The target is a bacterial protein annotated as containing a vesicle transport v-SNARE N-terminal domain, and the sequence used may be only one domain of it.

Target sequence: MRTSGFTGIPGDNAMSIRTIAKDLYRLRREVEQLEKEIRTVPVEKQEEVKTRLRKQRAELERVQRMLDGAKEKPAYRIPR

The binder is a 119-residue nanobody, numbered sequentially along its chain rather than by an antibody scheme.

Starting design: QVKLQESGGGLVQPGGSLRLSCASSVPVSRILLMGWYRQAPGKQRELVAGIYSDGATNYADSVKGRFTISRDDAKNTVFLQMNSLTTEDTAVYYCNANVILGGGLYDYWGQGTQVTVSS

The predicted pose of the binder on its target:
């Protein structure tokens, strides 16, 4: 990753983490809303809501992994 | 891997009853939602009844008042009690489970059990 000519600079990593955290928060709200909705929709619409929920949970999982990766980036050494 | 095994299907006369069972390889209380689907010849598969992790239930209009979904956490089993059956209920019935694993939502299906309502 390259930002302002400096990779691994704390400001770049902190900004990237903050952006990812904002996306994570939004996705968590959307997932919570879908999980609430699925309990009240007519049976005929449950598959549509499940499809949206599956998509949003996959995105949430992906964004969570991005956050975990950004927090774990080592400076220059990979421990065993 | 979640495995689902249906049983309880068979031949029954109109007005009769059947009870379907779906045994789960994982505790049913950990599953976000489970449901029974059915597919009649020439028709699309449809959700018949669902049960959520908090115990709430939902039913298709065509089966309300006649079918009851329930679960037995000790037996890791979900049931569909089907009363007042008609020929329109003839179908293969499938158990479905939606499980949250590692943040994602995953579908699991049983093999299906045949229900035939015929005079």
């Amino acid at each position: 990753m390259r930002t302002s000519g400096f990779t691994g600079i704390p400001g770049d990593n902190a900004m990237s983490i903050r952006t990812i955290a904002k996306d994570l928060y939004r996705l968590r709200r959307e997932v919570e809303q879908l999980e609430k909705e699925i309990r009240t929709v007519p049976v005929e619409k449950q598959e549509e809501v499940k499809t949206r929920l599956r998509k949003q949970r996959a995105e949430l999982e992906r964004v969570q992994r991005m956050l975990d990766g950004a927090k774990e980036k080592p400076a220059y050494r990979i421990p065993r | 891997q979640v495995k689902l095994q249906e049983s309880g299907g068979g031949l029954v006369q109109p007005g009769g009853s059947l009870r379907l069972s779906c045994a789960s390889s994982v505790p049913v209380s950990r599953i976000l939602l489970m449901g029974w689907y059915r597919q009649a010849p020439g028709k699309q598969r449809e959700l018949v009844a669902g049960i959520y992790s908090d115990g709430a239930t939902n039913y298709a209009d065509s089966v309300k008042g006649r079918f009851t979904i329930s679960r037995d956490d000790a037996k890791n089993t979900v049931f569909l009690q089907m009363n007042s059956l008609t020929t329109e209920d003839t179908a293969v019935y499938y158990c479905n489970a939606n499980v949250i694993l590692g943040g994602g939502l995953y579908d699991y299906w049983g093999q299906g059990t045949q229900v035939t309502v015929s005079s």

The site runs from Glu35 to Glu61 of the target and is mostly helical, with Ile38, Val43 and Leu53 set among charged side chains. All structures and effects on binding described here are computed predictions, not measurements.

The first trial combines Y59D in CDR2 with G102R and G104Y in CDR3. The binder's Tyr59 grazes the target's Val43, both glycines lie at the edge of its Glu61, and Gly104 also brushes Arg57. The variant is predicted to bind far worse and is dropped. It has no reliable placement on the target, and these faint contacts do not explain so large a loss.

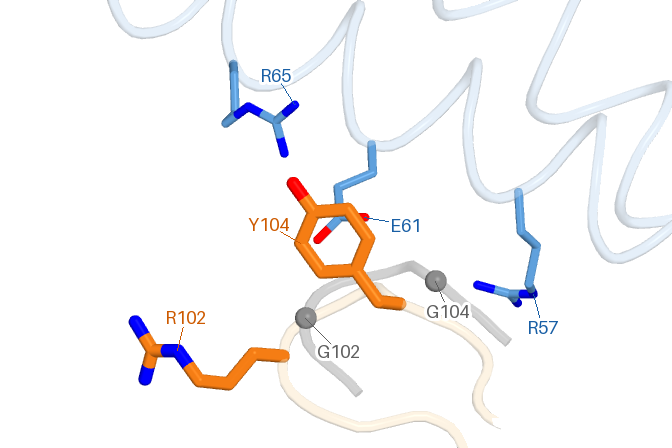
G104Y and G102R, overlaid on the earlier pose near Arg57, Glu61 and Arg65, with old side chains gray, new ones orange and target residues blue. In every panel, a dashed line is a polar contact in that particular model; a bond that most other predictions lack is treated as absent in the text.

The second trial makes G103R and Y106K in CDR3. The backbone of Gly103 hydrogen bonds to the target's Arg57, while Tyr106 only skims Glu61. Relative to the best design so far, the pair is predicted to disfavor complex formation strongly. No dependable complex emerges. A side chain at 103 may disturb the backbone geometry that meets Arg57, although the lysine could also contribute.

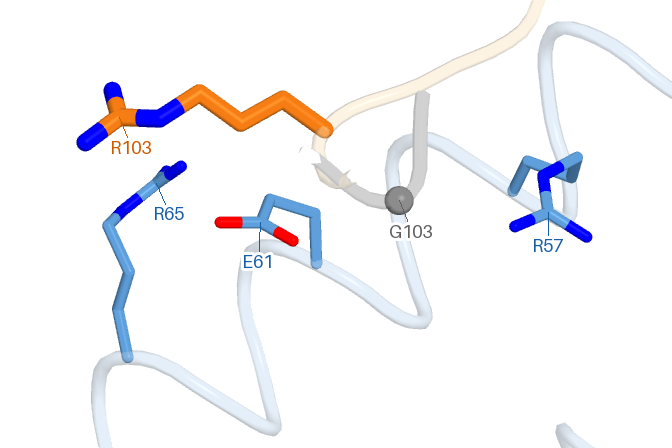
G103R beside the target's Arg57, Glu61 and Arg65.

The third trial introduces G102N, G103A and L105N. Besides the two glycines near the target's Glu61 and Arg57, it alters Leu105, which rests against Leu53 and Arg54. The binder ends up with much weaker predicted binding, and its position is uncertain. Asparagine is a poor partner for a target leucine, but losing the flexibility of the glycines could matter as much.

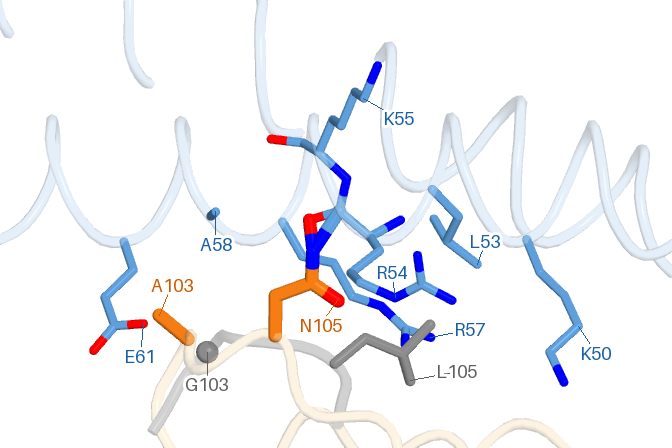
L105N and G103A with the target's Lys50, Leu53, Arg54, Lys55, Arg57, Ala58 and Glu61.

The fourth trial tests D54E in CDR2, where Asp54 lies against the target's Arg39 and forms a salt bridge with it. The variant shows no real gain or loss in predicted binding and is not retained. Glutamate preserves both interactions, probably because the flexible arginine can accommodate an extra methylene.

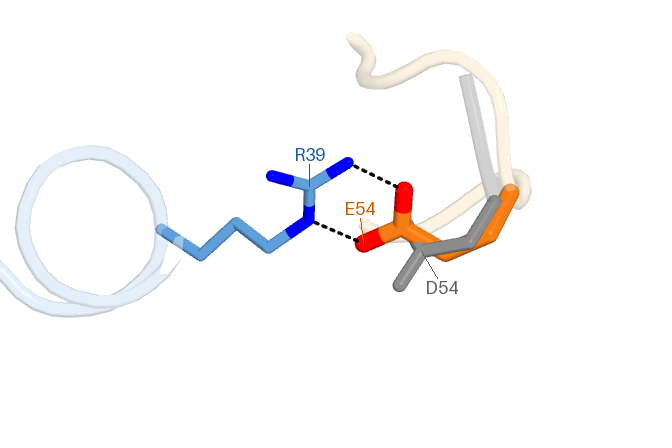
D54E next to the target's Arg39.

The fifth trial pairs Y52D with L105I. Tyr52, in CDR2, covers the target's Ile38 and Arg39 and hydrogen bonds to Gln46 and the Ile38 backbone; Leu105 meets Leu53 and Arg54. In the prediction, these replacements greatly disfavor complex formation, leaving no credible arrangement. Aspartate cannot supply the ring's broad nonpolar face, which is a plausible cause, though isoleucine's different branching may also count.

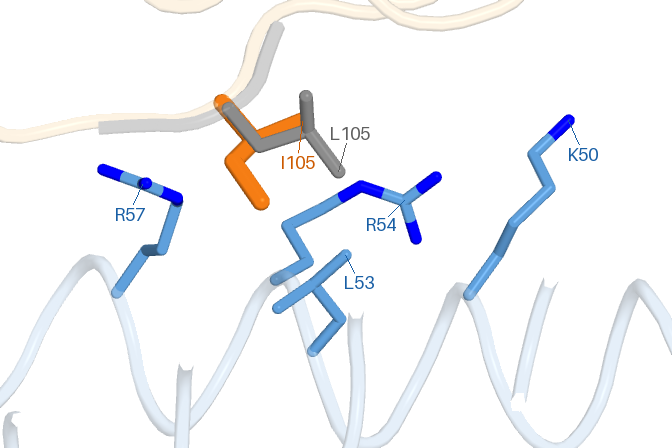
L105I, overlaid on the earlier pose, with the target's Lys50, Leu53, Arg54 and Arg57.

The sixth trial applies L33R and Y59K. Leu33, in CDR1, sits against the target's Ile38 and Lys50, whereas Tyr59 is marginal to Val43. With these, the binder is expected to bind far worse. Its orientation is unresolved, but an arginine at 33 would presumably bring positive charge close to Lys50 while removing a hydrophobic partner for Ile38.

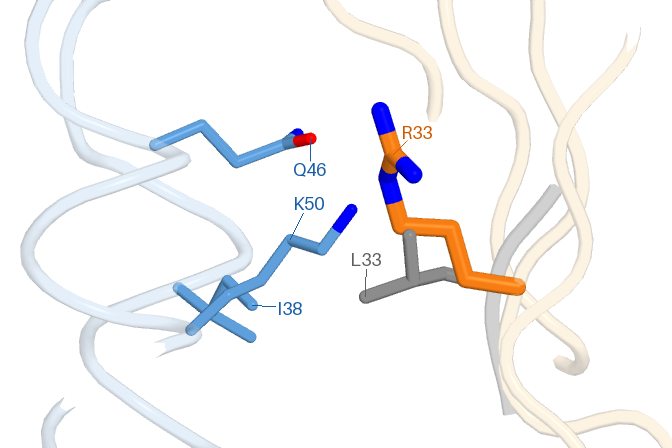
L33R, overlaid on the earlier pose, with the target's Ile38, Gln46 and Lys50.

The seventh trial makes D107E alone, at a CDR3 aspartate that forms a salt bridge with the target's Arg54. The variant is dropped, as its predicted binding is far poorer. No trustworthy complex is obtained. Since the charge is conserved, the contacts offer no clear explanation.

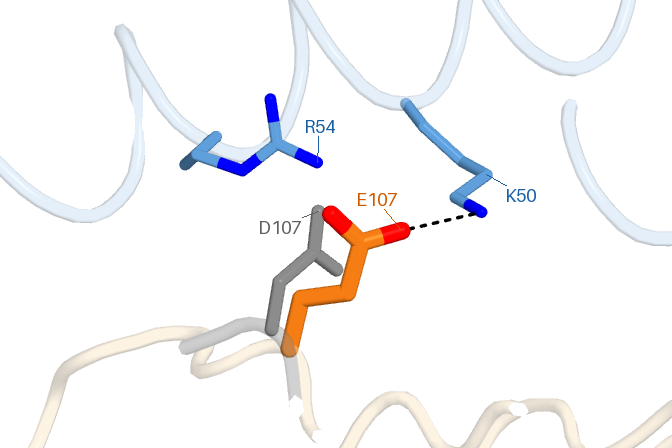
D107E with the target's Lys50 and Arg54.

The eighth trial joins L33G and Y52D. Both original residues contact the target's Ile38, with Leu33 also reaching Lys50, and Tyr52 reaching Arg39 and Gln46. Against the best design so far, complex formation appears strongly disfavored in the model. The variant finds no well-defined position, plausibly because much of the nonpolar cover for Ile38 is removed at once.

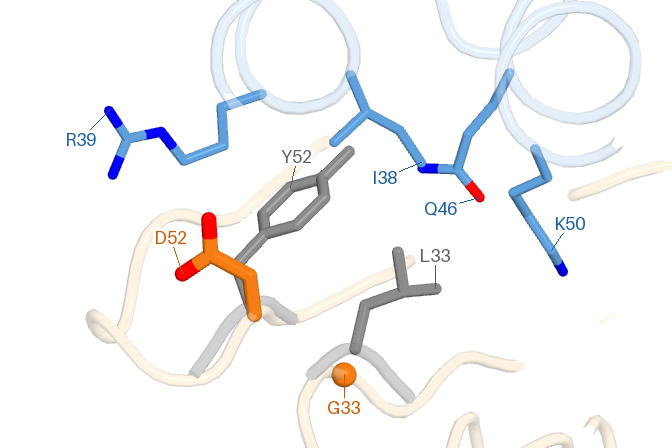
Y52D and L33G, overlaid on the earlier pose, with the target's Ile38, Arg39, Gln46 and Lys50.

The ninth trial makes G102F and G103E, at the glycines that brush the target's Glu61 and hydrogen bond to Arg57, respectively. The binder comes out much worse in predicted binding and cannot be placed reliably. Glutamate might seem suited to Arg57, but the existing bond uses the backbone, and the loop may depend on glycine to present it.

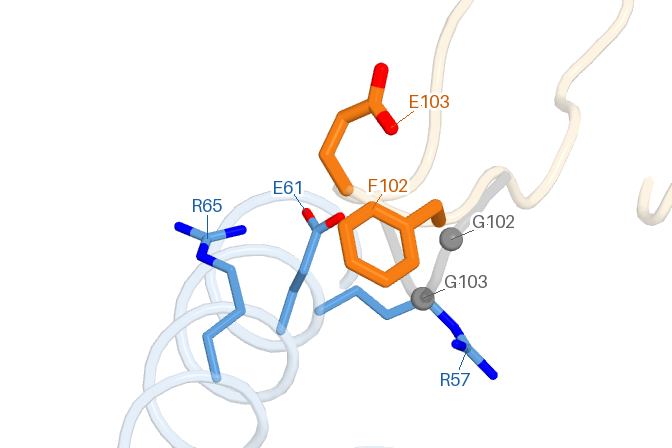
G103E and G102F, overlaid on the earlier pose, with the target's Arg57, Glu61 and Arg65.

The tenth trial combines N96E, N98W and G104H in CDR3. Asn96 hydrogen bonds to the target's Lys50, Asn98 lightly touches Lys50 and Arg54, and Gly104 skirts Arg57 and Glu61. This variant is computed to bind far worse and is discarded. Its placement is uncertain; tryptophan may crowd the space near Lys50, but the three effects cannot be separated.

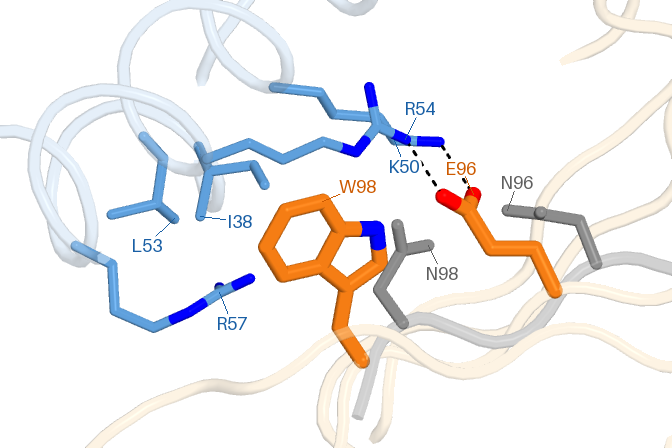
N98W and N96E with the target's Ile38, Lys50, Leu53, Arg54 and Arg57.

The eleventh trial makes Y52V and D54N. Tyr52 engages the target's Ile38, Arg39 and Gln46, and Asp54 pairs with Arg39. Together the replacements are predicted to hinder complex formation severely, with no convincing structure resulting. Valine is much smaller than the ring and asparagine lacks the charge, so either could loosen the hold on Arg39.

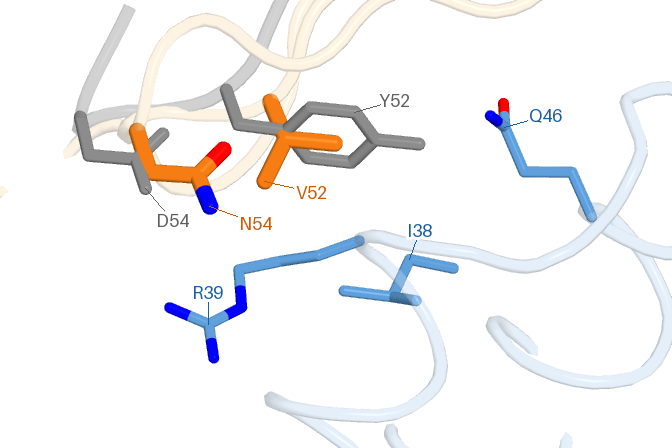
Y52V and D54N with the target's Ile38, Arg39 and Gln46.

The twelfth trial pairs I100T with G102F in CDR3. Ile100 leans on the target's Arg57, and Gly102 just reaches Glu61. The binder ends up far weaker in the prediction, with no settled orientation. Threonine offers less nonpolar surface to the arginine, though phenylalanine might equally distort the loop.

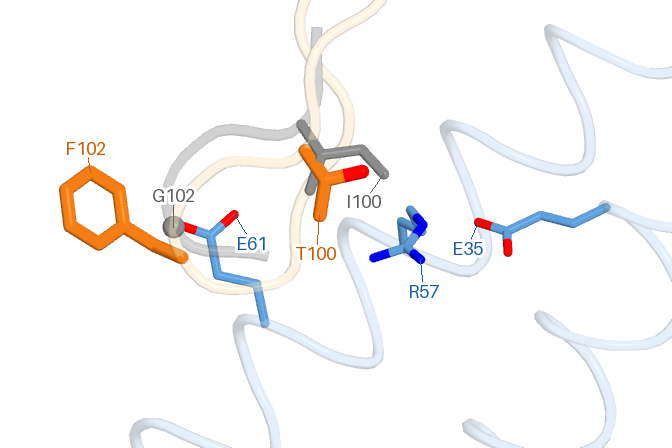
I100T and G102F with the target's Glu35, Arg57 and Glu61.

The thirteenth trial introduces A56I and N58R in CDR2 and G104L in CDR3. Ala56 has no consistent target contact, Asn58 hydrogen bonds to the Val41 backbone and lies against Val43, and Gly104 grazes Arg57 and Glu61. The variant is predicted to bind better and becomes the best design so far, with all three replacements carried forward. Ile56 brushes the target's Arg39, Arg58 trades the asparagine's contacts for a hydrogen bond to the Arg39 backbone, and Leu104 settles against Ala58 and Glu61. Added nonpolar contact and the arginine's reach may both help, but neither is isolated. Position 104 evidently can accept a side chain.

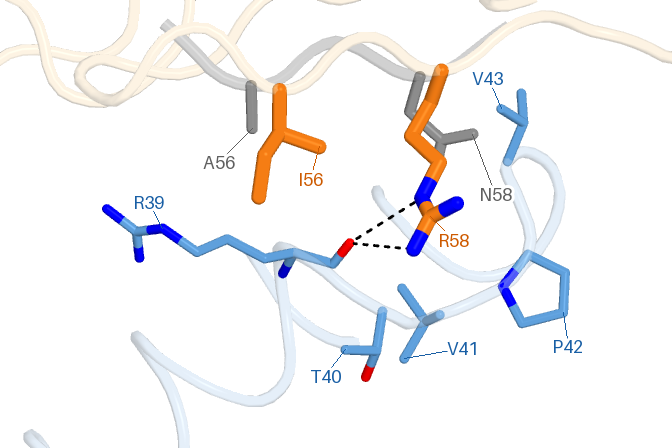
N58R and A56I with the target's Arg39, Thr40, Val41, Pro42 and Val43.

The fourteenth trial tests Y52F, removing the hydroxyl from the ring that covers the target's Ile38 and Arg39 and hydrogen bonds to Gln46 and the Ile38 backbone. Relative to the best design so far, it is predicted to favor complex formation, and it is retained. Phe52 loses the hydrogen bonds but keeps the ring contacts. The binder's Ile56 now presses against Arg39, and its Arg58 gains a hydrogen bond to the Thr40 backbone. The ring thus seems to be what matters, and removing the hydroxyl may let CDR2 seat more closely.

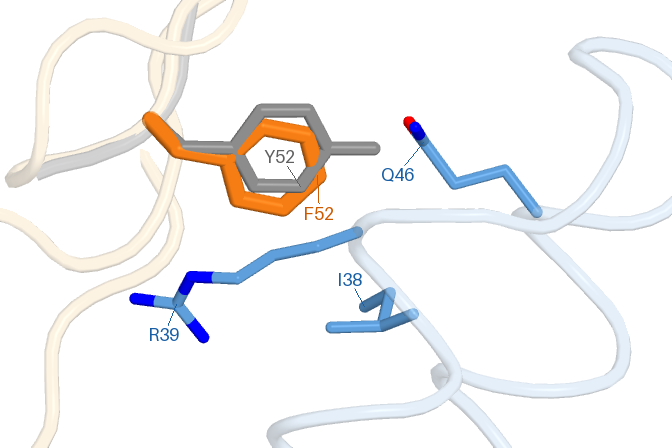
Y52F with the target's Ile38, Arg39 and Gln46.

The fifteenth trial makes Y59R, G103P and L105K. Tyr59 skims the target's Val43, Gly103 bonds through its backbone to Arg57, and Leu105 rests on Leu53 and Arg54. Predicted binding ends up far worse, and no reliable complex is found. Proline constrains the backbone and lysine puts positive charge beside Arg54, so either may be responsible.

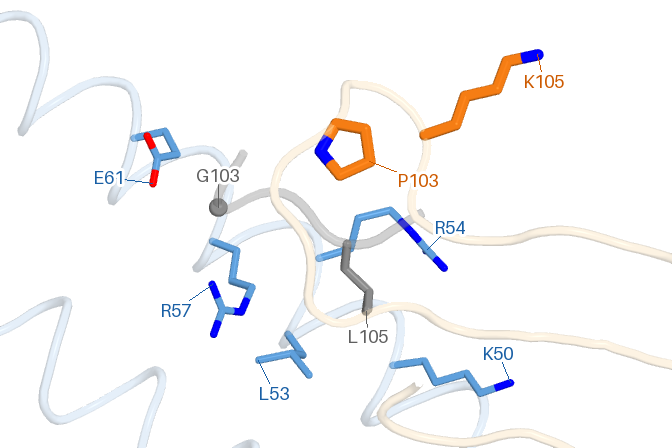
L105K and G103P, overlaid on the earlier pose, with the target's Lys50, Leu53, Arg54, Arg57 and Glu61.

The sixteenth trial returns to D54E, with Asp54 still forming its salt bridge to the target's Arg39. The variant is expected to bind about as well as the best design so far, and aspartate stays. Glu54 keeps the bridge and lies against Arg39, while the binder's Ile56 loses its close contact there, so the two changes may offset each other.

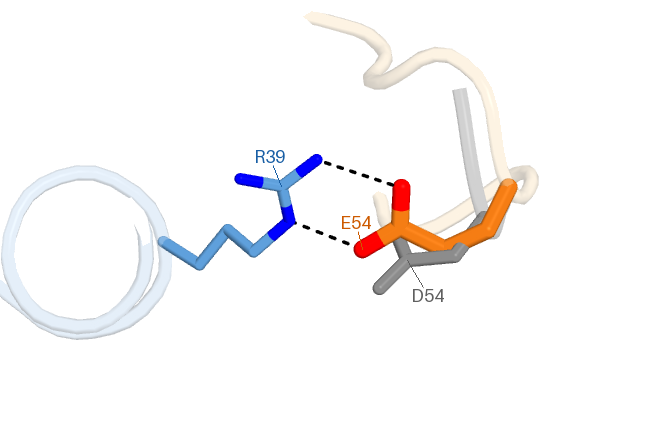
D54E beside the target's Arg39.

The seventeenth trial combines L32F in CDR1 with D107E. Leu32 makes only glancing contact with the target's Arg39 and Leu53, and Asp107 pairs with Arg54. The replacements are predicted to favor complex formation, and both are kept. Phe32 spreads across the target's Glu35, Ile38 and Leu53. Glu107 forms salt bridges with Lys50 and Arg54, although it approaches the like-charged Glu47, and the binder's Asn96 loses its hydrogen bond to Lys50. The larger ring plausibly fills the nonpolar patch better. Because D107E alone fared so poorly in the starting design, its effect appears to depend on context, and it cannot be credited separately here.

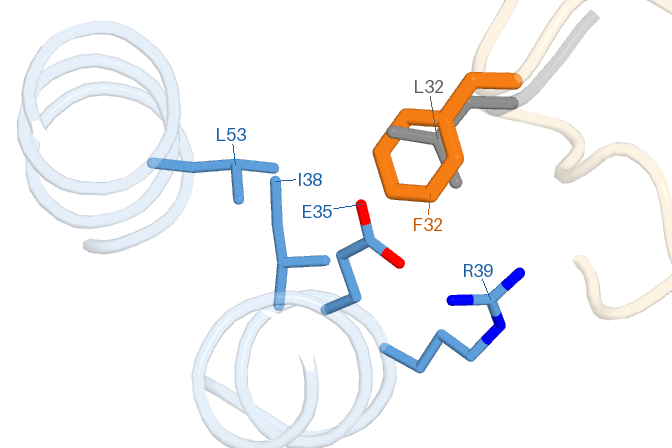
L32F with the target's Glu35, Ile38, Arg39 and Leu53.

This design is the best overall. It carries L32F, Y52F, A56I, N58R, G104L and D107E, has a confidently modelled interface, and is predicted to bind far better than the starting design.

Final design: QVKLQESGGGLVQPGGSLRLSCASSVPVSRIFLMGWYRQAPGKQRELVAGIFSDGITRYADSVKGRFTISRDDAKNTVFLQMNSLTTEDTAVYYCNANVILGGLLYEYWGQGTQVTVSS

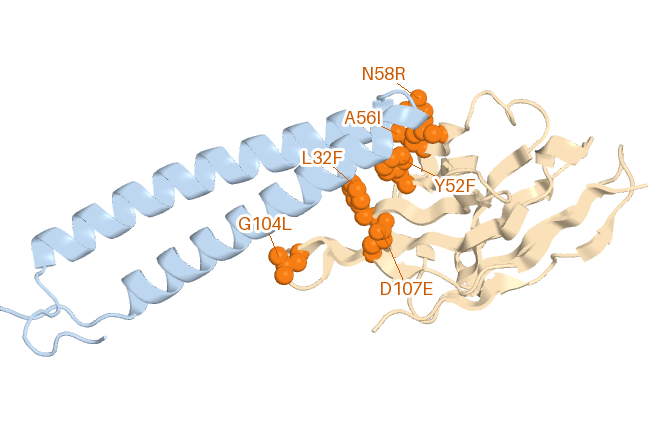
The final complex, with the target pale blue, the binder pale orange and the side chains that differ from the start as orange spheres.

For this target, the predictions favor nonpolar cover of its helical surface, flanked by acidic partners for its basic residues. The binder's Phe32 and Phe52 cover the target's Ile38, and extend to Leu53 and Arg39 respectively. Aliphatic side chains serve elsewhere, with framework Leu47 against Val43 and Gln46, Ile100 against Arg57, Leu104 against Ala58 and Glu61, and Leu105 against Leu53 and Arg54. Either acid at binder position 54 suits the target's Arg39, whose backbone also accepts a hydrogen bond from the binder's Arg58. The target's Lys50 is held by Glu107, Asn98 and framework Tyr37, with Glu107 also bridging to Arg54 and Tyr37 bonding to Glu47.

The predictions argue against replacing Gly102 or Gly103, shrinking the ring at 52, exchanging the leucines at 33 and 105, or placing positive side chains against the target's lysine and arginine side chains. These cautions rest on combined replacements, so the responsibility of any single position remains an inference.